Mutating a nanobody against an archaeal cupin

A glutamate on a strand of the target stood out in this binding site, because the starting nanobody met it with a salt bridge, backbone hydrogen bonds and a leucine side chain. The target was a cupin type-2 domain-containing protein from unclassified Candidatus Bathyarchaeota. All structures and binding effects described here came from prediction, and none was measured.

Target sequence: MEIIEYLDQPKFEFVSDVLGRVLINGKNMTFFIVEIPFGKNVPLHSHPHEQMGICLAGEAEFSNGIEKKIVRKGMVYRFEPNEKHEVRTINTDSSIFLDVFSPPRSEYIAMQKRFESVNH

Starting nanobody: QVQLVESGGGLVQVGGSLRLSCVVSGSDFEGYLVGWYRQAPGKRREMVADINPFGGTYYAGSVKGRFTISRDNAKKTSYLQMNNVKPEDTGVYYCRLGLGKSYWGQGTQVTVSS

In silico complex, binder last:
Amino acid sequence: MEIIEYLDQPKFEFVSDVLGRVLINGKNMTFFIVEIPFGKNVPLHSHPHEQMGICLAGEAEFSNGIEKKIVRKGMVYRFEPNEKHEVRTINTDSSIFLDVFSPPRSEYIAMQKRFESVNH
Amino acid sequence: QVQLVESGGGLVQVGGSLRLSCVVSGSDFEGYLVGWYRQAPGKRREMVADINPFGGTYYAGSVKGRFTISRDNAKKTSYLQMNNVKPEDTGVYYCRLGLGKSYWGQGTQVTVSS
């Protein structure tokens, strides 16, 4: 059983001015949290991992390069493997998302192992 | 004292290539995002490319497919490979080191001529 406080996890800039935290890396998935300040975005990109998530706070415009949709607190979403996506915070001081990737993000697994060795 | 020094700018013909370098001193490098920004005269500074601590890269739409950002943590250096350059790519290119707080270089001029 693994239990953590997400605010205690190390933060890094995932994209300029956008802060991310790796939460938990399991055998089959990675939990990740990201905060996007007002007027900032995660530019259009893709990855081979399936991504699901939920908006924990704020409001953002989501796009897959074909359509755009507004996502607010409590709304959930899914991106297929290799589906392009972009996220921009609108109307609020920031937005916060919990994202889940499957399979696990290998670069985030290395970070979790490093923190386990330091806490030894 | 954190210092960022850009180099590799200059004159390049339309369709040509140029490689910019940003060397960081006075700080840890590995835990920081490195970004490249550019500013044309009379315009706002705009993001061009980011590379995060894990090697994830993000590009402005205007340069995607033409520019490649990379980093060498051992040399505390980031590179911006600019291919198939256009007149719109002309400007001063700045590197940024970020972890909530920003550190900026002084910039290197890139001029694209026909």
């Amino acid at each position: 059983m693994e239990i953590i406080e997400y605010l205690d996890q190390p933060k890094f800039e995932f994209v300029s001015d956008v802060l991310g935290r790796v939460l938990i890396n399991g055998k089959n998935m990675t939990f990740f949290i990201v905060e996007i300040p007002f007027g900032k975005n995660v530019p259009l990109h893709s990855h081979p991992h399936e991504q699901m998530g939920i908006c924990l706070a704020g409001e953002a415009e989501f796009s897959n390069g074909i359509e755009k949709k507004i996502v607010r607190k409590g709304m959930v979403y899914r991106f297929e493997p290799n589906e392009k996506h972009e996220v921009r915070t609108i109307n609020t001081d920031s937005s916060i998302f919990l994202d889940v990737f499957s399979p696990p993000r290998s670069e985030y697994i290395a970070m979790q192992k490093r923190f386990e060795s330091v806490n030894h | 004292q954190v210092q960022l020094v850009e180099s590799g700018g200059g004159l390049v013909q339309v369709g040509g290539s140029l490689r910019l370098s940003c060397v960081v001193s006075g700080s840890d490098f590995e835990g920081y995002l490195v970004g490249w920004y550019r500013q044309a005269p009379g315009k706002r500074r705009e993001m061009v490319a980011d590379i995060n601590p894990f090697g994830g890269t993000y590009y402005a739409g205007s340069v995607k497919g033409r520019f490649t950002i990379s980093r060498d943590n051992a040399k505390k250096t980031s590179y911006l490979q600019m291919n198939n350059v256009k007149p719109e790519d002309t400007g001063v290119y700045y590197c940024r080191l970020g972890l909530g707080k920003s550190y900026w270089g002084q910039g290197t001029q890139v001029t694209v001529s026909s």

Numbering runs sequentially along each chain, without an antibody scheme. The glutamate, target Glu13, lay in a strand running from Phe12 to Val15, followed by a loop bearing Ser16 and Asp17. A nearby helical surface presented target Glu107, Tyr108, Met111, Arg114 and Phe115. Each variant was made from the running best, initially the starting nanobody, and compared with it.

The first mutation was Gly98→Leu, at a CDR3 glycine that only grazed target Glu13. The variant was predicted to underperform the running best by a wide margin. It could not be placed reliably on the target. A leucine may have crowded the strand, or the loop may have needed the backbone freedom of glycine.

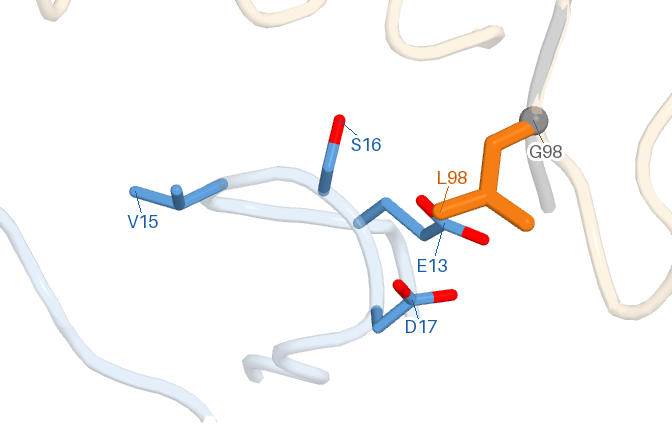
Gly98→Leu beside target Glu13, Val15, Ser16 and Asp17, with the old side chain gray, the new one orange and target residues blue. The close-ups each come from a single predicted structure, whose polar contacts are dashed; a bond that most other predictions lack is treated as absent in the text.

Arg96→Glu and Gly100→Ala were tried together in CDR3. Arg96 had formed salt bridges with target Glu13 and Asp17, and the Gly100 backbone had hydrogen-bonded to Glu13. The pair was expected to weaken the complex greatly, and no dependable pose emerged. Placing a negative charge beside acidic residues was a likely cause, although the alanine may have contributed.

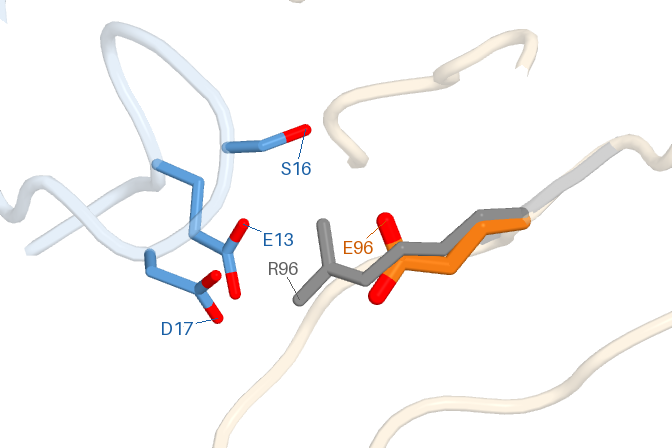
Arg96→Glu near target Glu13, Ser16 and Asp17.

Arg96→Tyr changed the same salt-bridging residue alone. Introducing it was predicted to lower binding sharply, and the model settled on no clear arrangement. Tyrosine can donate a hydrogen bond but carries no positive charge, which suggested that target Glu13 and Asp17 needed a cationic partner.

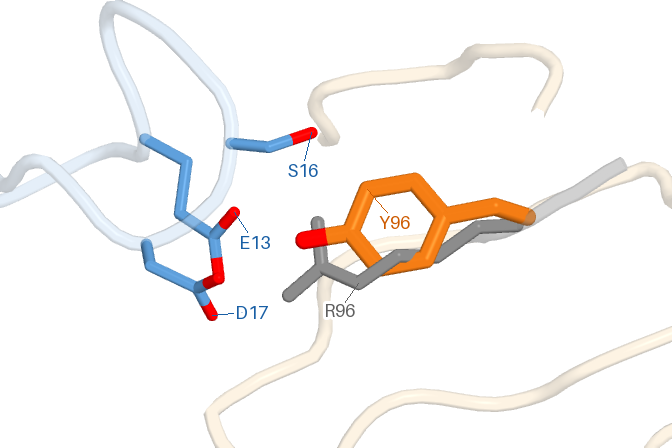
Arg96→Tyr near target Glu13, Ser16 and Asp17.

The next variant combined Phe54→Asn and Tyr58→Met in CDR2 with Leu99→Trp and Gly100→Asn in CDR3. Phe54 had lain against target Phe12, Glu107, Tyr108 and Met111, and Tyr58 against target Phe14, Val15, Val42, Pro43 and His45. Leu99 had touched target Phe12, and both CDR3 residues had made backbone hydrogen bonds to Glu13. The computed effect on binding was strongly negative. With the pose uncertain and several patches altered, no single mutation could be blamed.

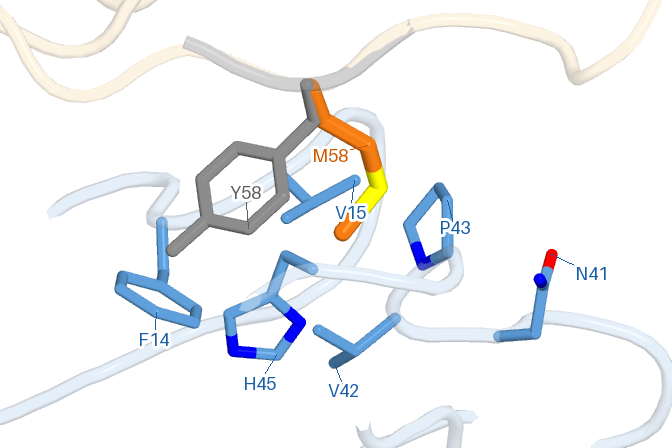
Tyr58→Met near target Phe14, Val15, Val42, Pro43 and His45.

Asn52→Pro replaced a CDR2 residue that rested against target Phe14 and hydrogen-bonded to its backbone. This variant was predicted to outperform the running best and took its place. Proline kept the Phe14 contact without the hydrogen bond, while binder Phe54 shifted from target Phe12 and Tyr108 toward Ala110 and Arg114. A nonpolar ring suits an aromatic neighbor, and proline may also have stiffened the loop favorably.

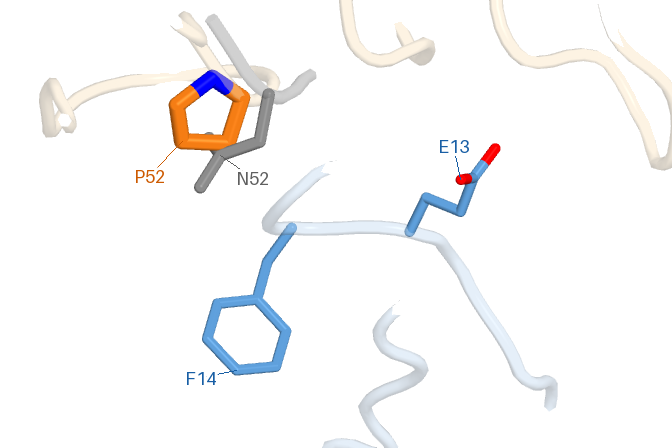
Asn52→Pro beside target Glu13 and Phe14.

Glu30→Gln removed the charge from a CDR1 residue with no persistent target contact. It was expected to weaken the complex greatly. Gln30 leaned against target Arg114 and hydrogen-bonded to it, but binder Tyr37, Asp50 and Tyr58 lost contacts with target Ser16, Val15 and Val42, respectively. Other contacts formed along the strand, so the size of the decline had no clear explanation.

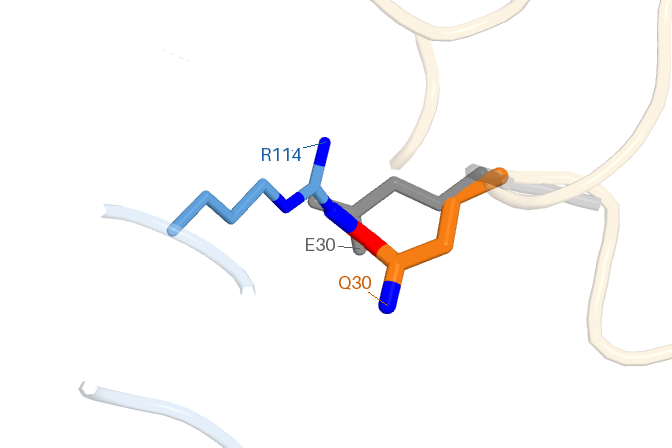
Glu30→Gln beside target Arg114.

Phe54→Val shrank the CDR2 side chain that now covered target Glu107, Ala110, Met111 and Arg114. Introducing it was predicted to lower binding. Valine reached target Phe12, Glu107 and Met111 but gave up Ala110 and Arg114, and binder Asp28 lost a salt bridge to Arg114. In this background, reduced coverage of the helix may have outweighed gains along the strand.

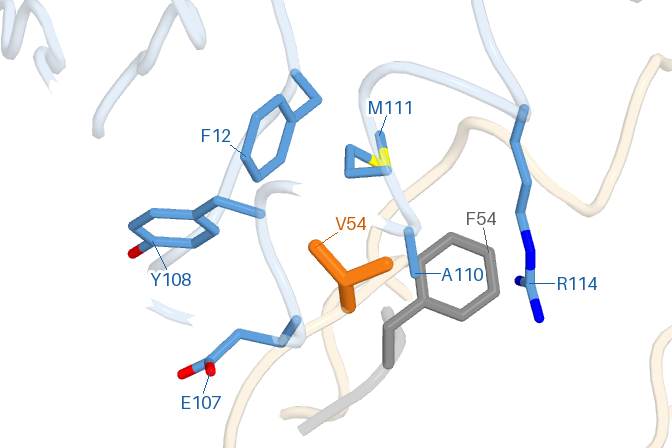
Phe54→Val among target Phe12, Glu107, Ala110, Met111 and Arg114.

Glu30→Gln was then paired with Tyr58→His. Glu30 had lacked a lasting partner, whereas Tyr58 had spanned target Phe14, Val15, Val42, Pro43 and His45. The modelled effect on binding was strongly negative, and no trustworthy pose was found. Since Gln30 alone had also fared badly, the histidine's share was unknown.

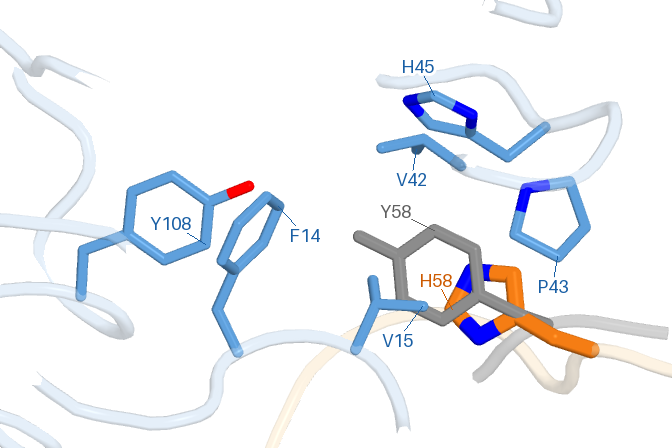
Tyr58→His near target Phe14, Val15, Val42, Pro43 and His45.

Gly31→Ile added a branched side chain in CDR1, where glycine had just brushed target Met111 and Arg114. The variant was predicted to fall far short of the running best. Isoleucine met target Met111 and Val118, but the salt bridge from binder Asp28 to target Arg114 disappeared, as did the contact from binder Phe54 to target Ala110. Its bulk may have displaced the neighboring loops in this background.

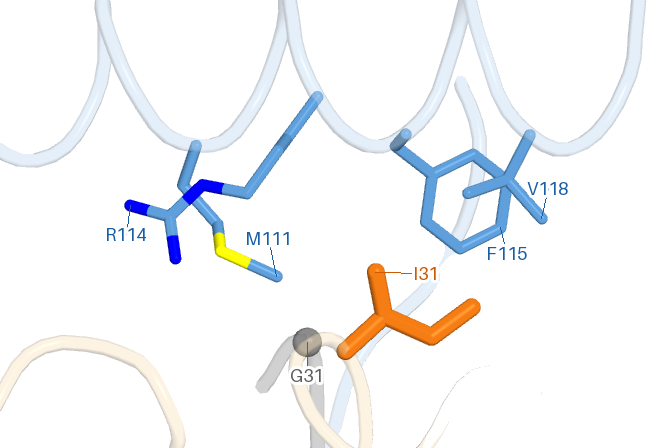
Gly31→Ile near target Met111, Arg114, Phe115 and Val118.

Pro53→Ile and Tyr58→Met changed CDR2 at a proline touching target Met111 and at the tyrosine beside target Phe14 and Val15. They were expected to weaken the complex severely, and the binder's placement became uncertain. Losing either the proline's rigidity or the tyrosine's broad surface could have been responsible.

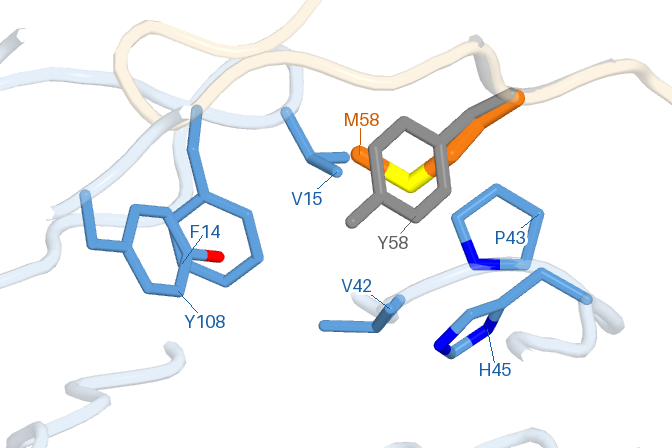
Tyr58→Met near target Phe14, Val15, Val42, Pro43 and His45.

Another variant combined Glu30→Gln, Phe54→Val, Tyr58→His and Leu99→Arg. In the running best, Glu30 and Leu99 had no stable partners, Phe54 lay on the target helix, and Tyr58 covered the patch around target Val15. Introducing the set was predicted to raise binding, and it became the running best.

Arg99 hydrogen-bonded to the backbone of target Lys11, used its own backbone to bond with Glu13, and lay against Phe115. Gln30 and Pro53 made backbone hydrogen bonds to target Arg114. Val54 touched target Phe12, Glu107 and Met111, His58 kept only Val15, and binder Tyr37 let go of target Ser16. Arginine's long, polar-tipped chain plausibly helped by linking strand and helix, but it was never tested alone. Mutations that had fared poorly earlier were evidently acceptable in this company.

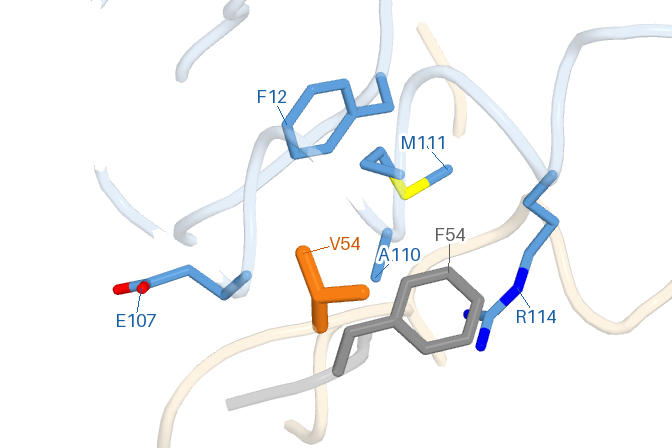
Phe54→Val among target Phe12, Glu107, Ala110, Met111 and Arg114.

Lys101→Arg exchanged basic residues at a CDR3 position that scarcely reached target Glu13. The computed effect on binding was about neutral, and the running best stood. Arginine remained just as peripheral, probably keeping the same charge too far away for its shape to matter.

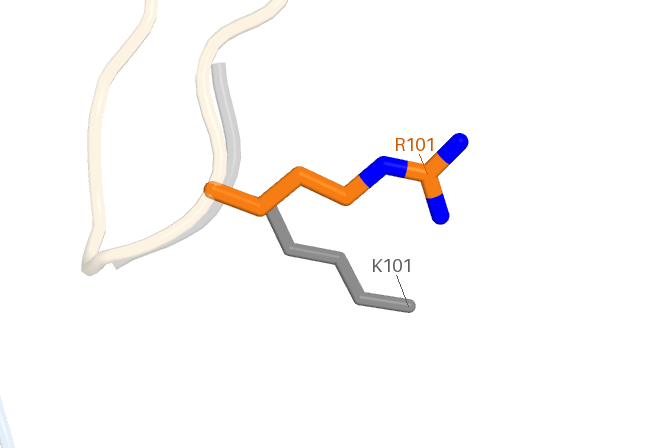
Lys101→Arg, with no target residue near enough to be drawn.

Leu33→Met in CDR1, Gly55→Leu in CDR2, and Gly98→Ala and Arg99→Gly in CDR3 came next. Leu33 had rested on target Glu13, Val15 and Ser16, the glycines had skimmed Glu107 and Glu13, and Arg99 had engaged Lys11, Glu13 and Phe115. The variant was predicted to underperform the running best badly and yielded no reliable pose. Removing the arginine side chain or filling the glycine positions could each have hurt.

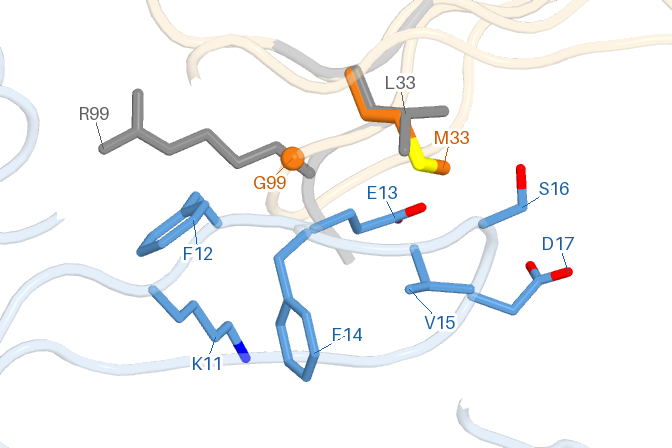
Arg99→Gly and Leu33→Met along the target segment from Lys11 to Asp17.

Gly31→Asn and Arg99→Trp altered the glycine lightly touching target Phe12 and Met111, and the arginine spanning target Lys11, Glu13 and Phe115. The pair was expected to weaken the complex. Trp99 kept the hydrogen bonds and leaned on Lys11 but lost Phe115, while Asn31 made only glancing contacts. Losing the link to the helix, or placing an amide near a largely nonpolar patch, may have accounted for this.

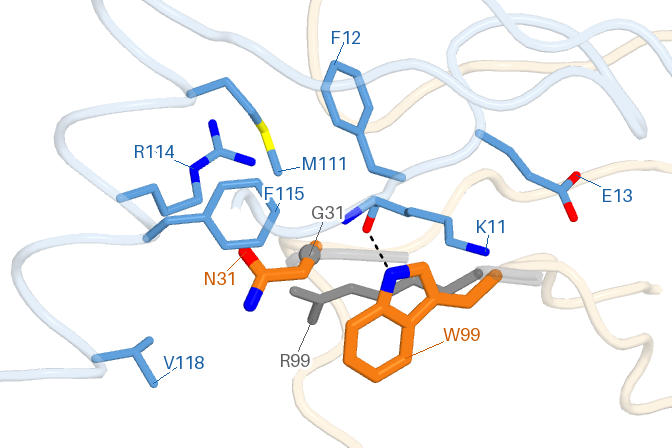
Arg99→Trp and Gly31→Asn near target Lys11, Glu13, Met111 and Phe115.

Gly31→Val changed the same glycine, together with Asp50→Asn at a CDR2 residue that hydrogen-bonded to target Ser16 and its backbone. Introducing both was predicted to raise binding, and they were carried into a new running best. Val31 nestled against target Met111, Arg114 and Phe115, and binder Asp28 reached target Val118. Asn50 only grazed Ser16, and binder His58 left target Val15. Valine may have filled a space without isoleucine's crowding, although the background differed and removing a negative charge near the acidic target loop could also have helped.

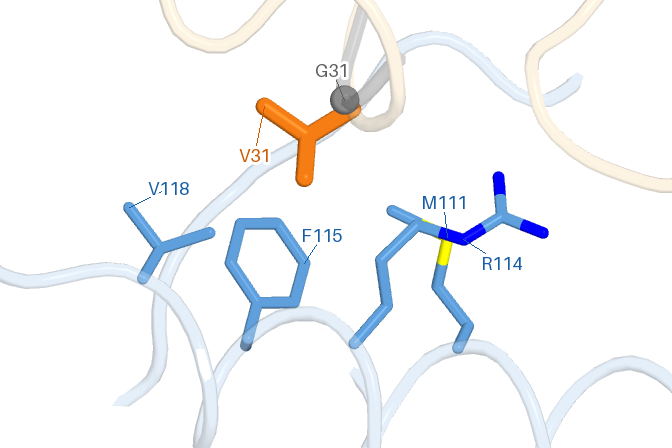
Gly31→Val against target Met111, Arg114, Phe115 and Val118.

Gln30→Tyr, Pro52→Trp, Pro53→Leu and Gly100→His enlarged residues in all three CDRs. Gln30 and Pro53 had hydrogen-bonded to target Arg114, Pro53 had also touched Phe12 and Met111, Pro52 had met Phe14, and Gly100 had bonded to Glu13. The predicted effect on binding was strongly negative, with no convincing pose. Added bulk and the loss of both prolines probably disturbed a close fit.

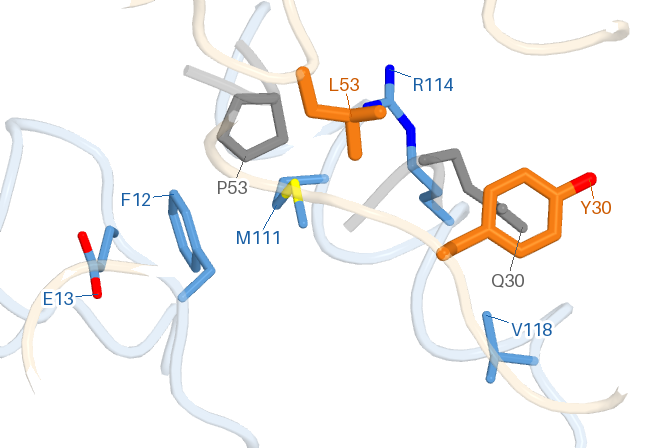
Gln30→Tyr and Pro53→Leu near target Phe12, Met111, Arg114 and Val118.

Val31→Asn, Asn50→Leu, Pro52→Val and Arg96→Pro were made together. Val31 had sat against the target helix, Asn50 near target Ser16, Pro52 against Phe14, and Arg96 between Glu13 and Asp17. The variant was predicted to trail the running best by far and could not be positioned with confidence. Loss of the salt bridges fitted the earlier Arg96 results, though the other mutations may have added to the damage.

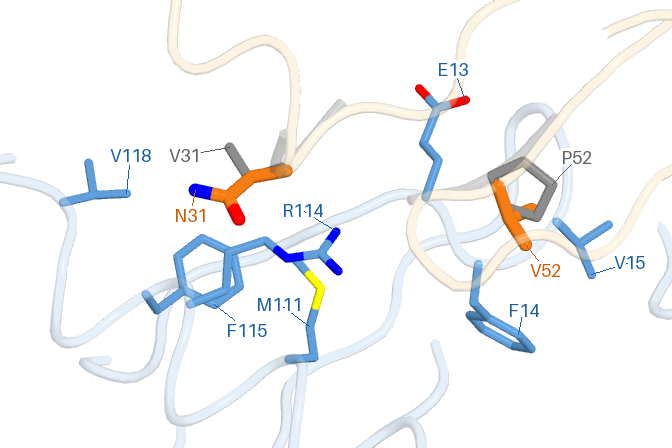
Val31→Asn and Pro52→Val near target Phe14, Met111, Arg114 and Phe115.

Val54→Thr put a hydroxyl on the CDR2 residue touching target Phe12, Glu107, Tyr108 and Met111. It was expected to leave the complex essentially unchanged, and the running best was retained. Threonine kept the same contacts, suggesting that its valine-like shape mattered more than its added polarity.

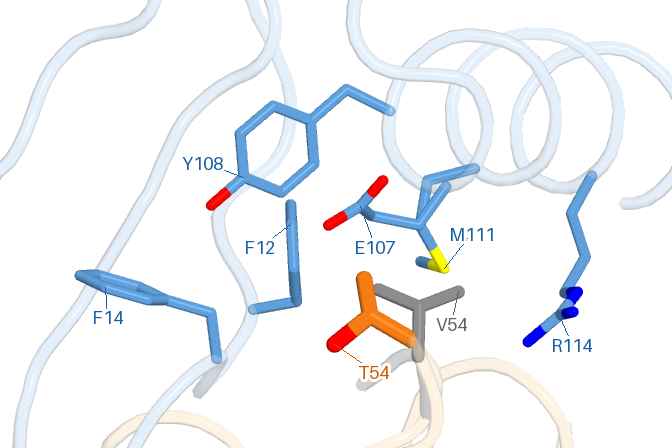
Val54→Thr among target Phe12, Glu107, Tyr108 and Met111.

The best design overall carried Glu30→Gln, Gly31→Val, Asp50→Asn, Asn52→Pro, Phe54→Val, Tyr58→His and Leu99→Arg. It was predicted to bind far better than the starting nanobody, with a confidently modelled interface.

Final nanobody: QVQLVESGGGLVQVGGSLRLSCVVSGSDFQVYLVGWYRQAPGKRREMVANIPPVGGTHYAGSVKGRFTISRDNAKKTSYLQMNNVKPEDTGVYYCRLGRGKSYWGQGTQVTVSS

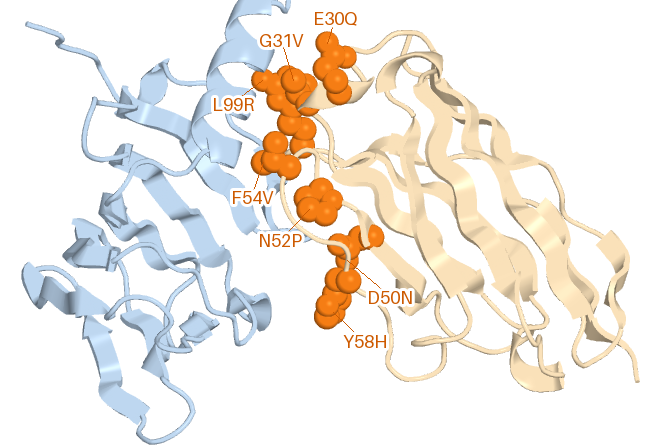
The final complex, with the target pale blue, the binder pale orange and side chains that differ from the start shown as orange spheres.

For this target, the predictions favored a binder that gripped strand and helix together. Along the strand and adjoining loop, they favored arginine at binder position 96 facing target Glu13 and Asp17, Leu33 over target Glu13 to Ser16, and proline at 52 against target Phe14. The backbones of binder Arg99 and Gly100 bonded to target Glu13, while the long Arg99 side chain reached target Lys11 and Phe115.

Against the helix, the favored combination used compact side chains: valine at binder position 31, proline at 53, and valine or threonine at 54, all touching target Met111. The backbones of binder Gln30 and Pro53 held target Arg114. The predictions argued against replacing binder Arg96, putting leucine at 98 or isoleucine at 31, and enlarging several interface residues at once. Gln30 and Val54 were each unfavorable alone, so they were supported only as part of the combination.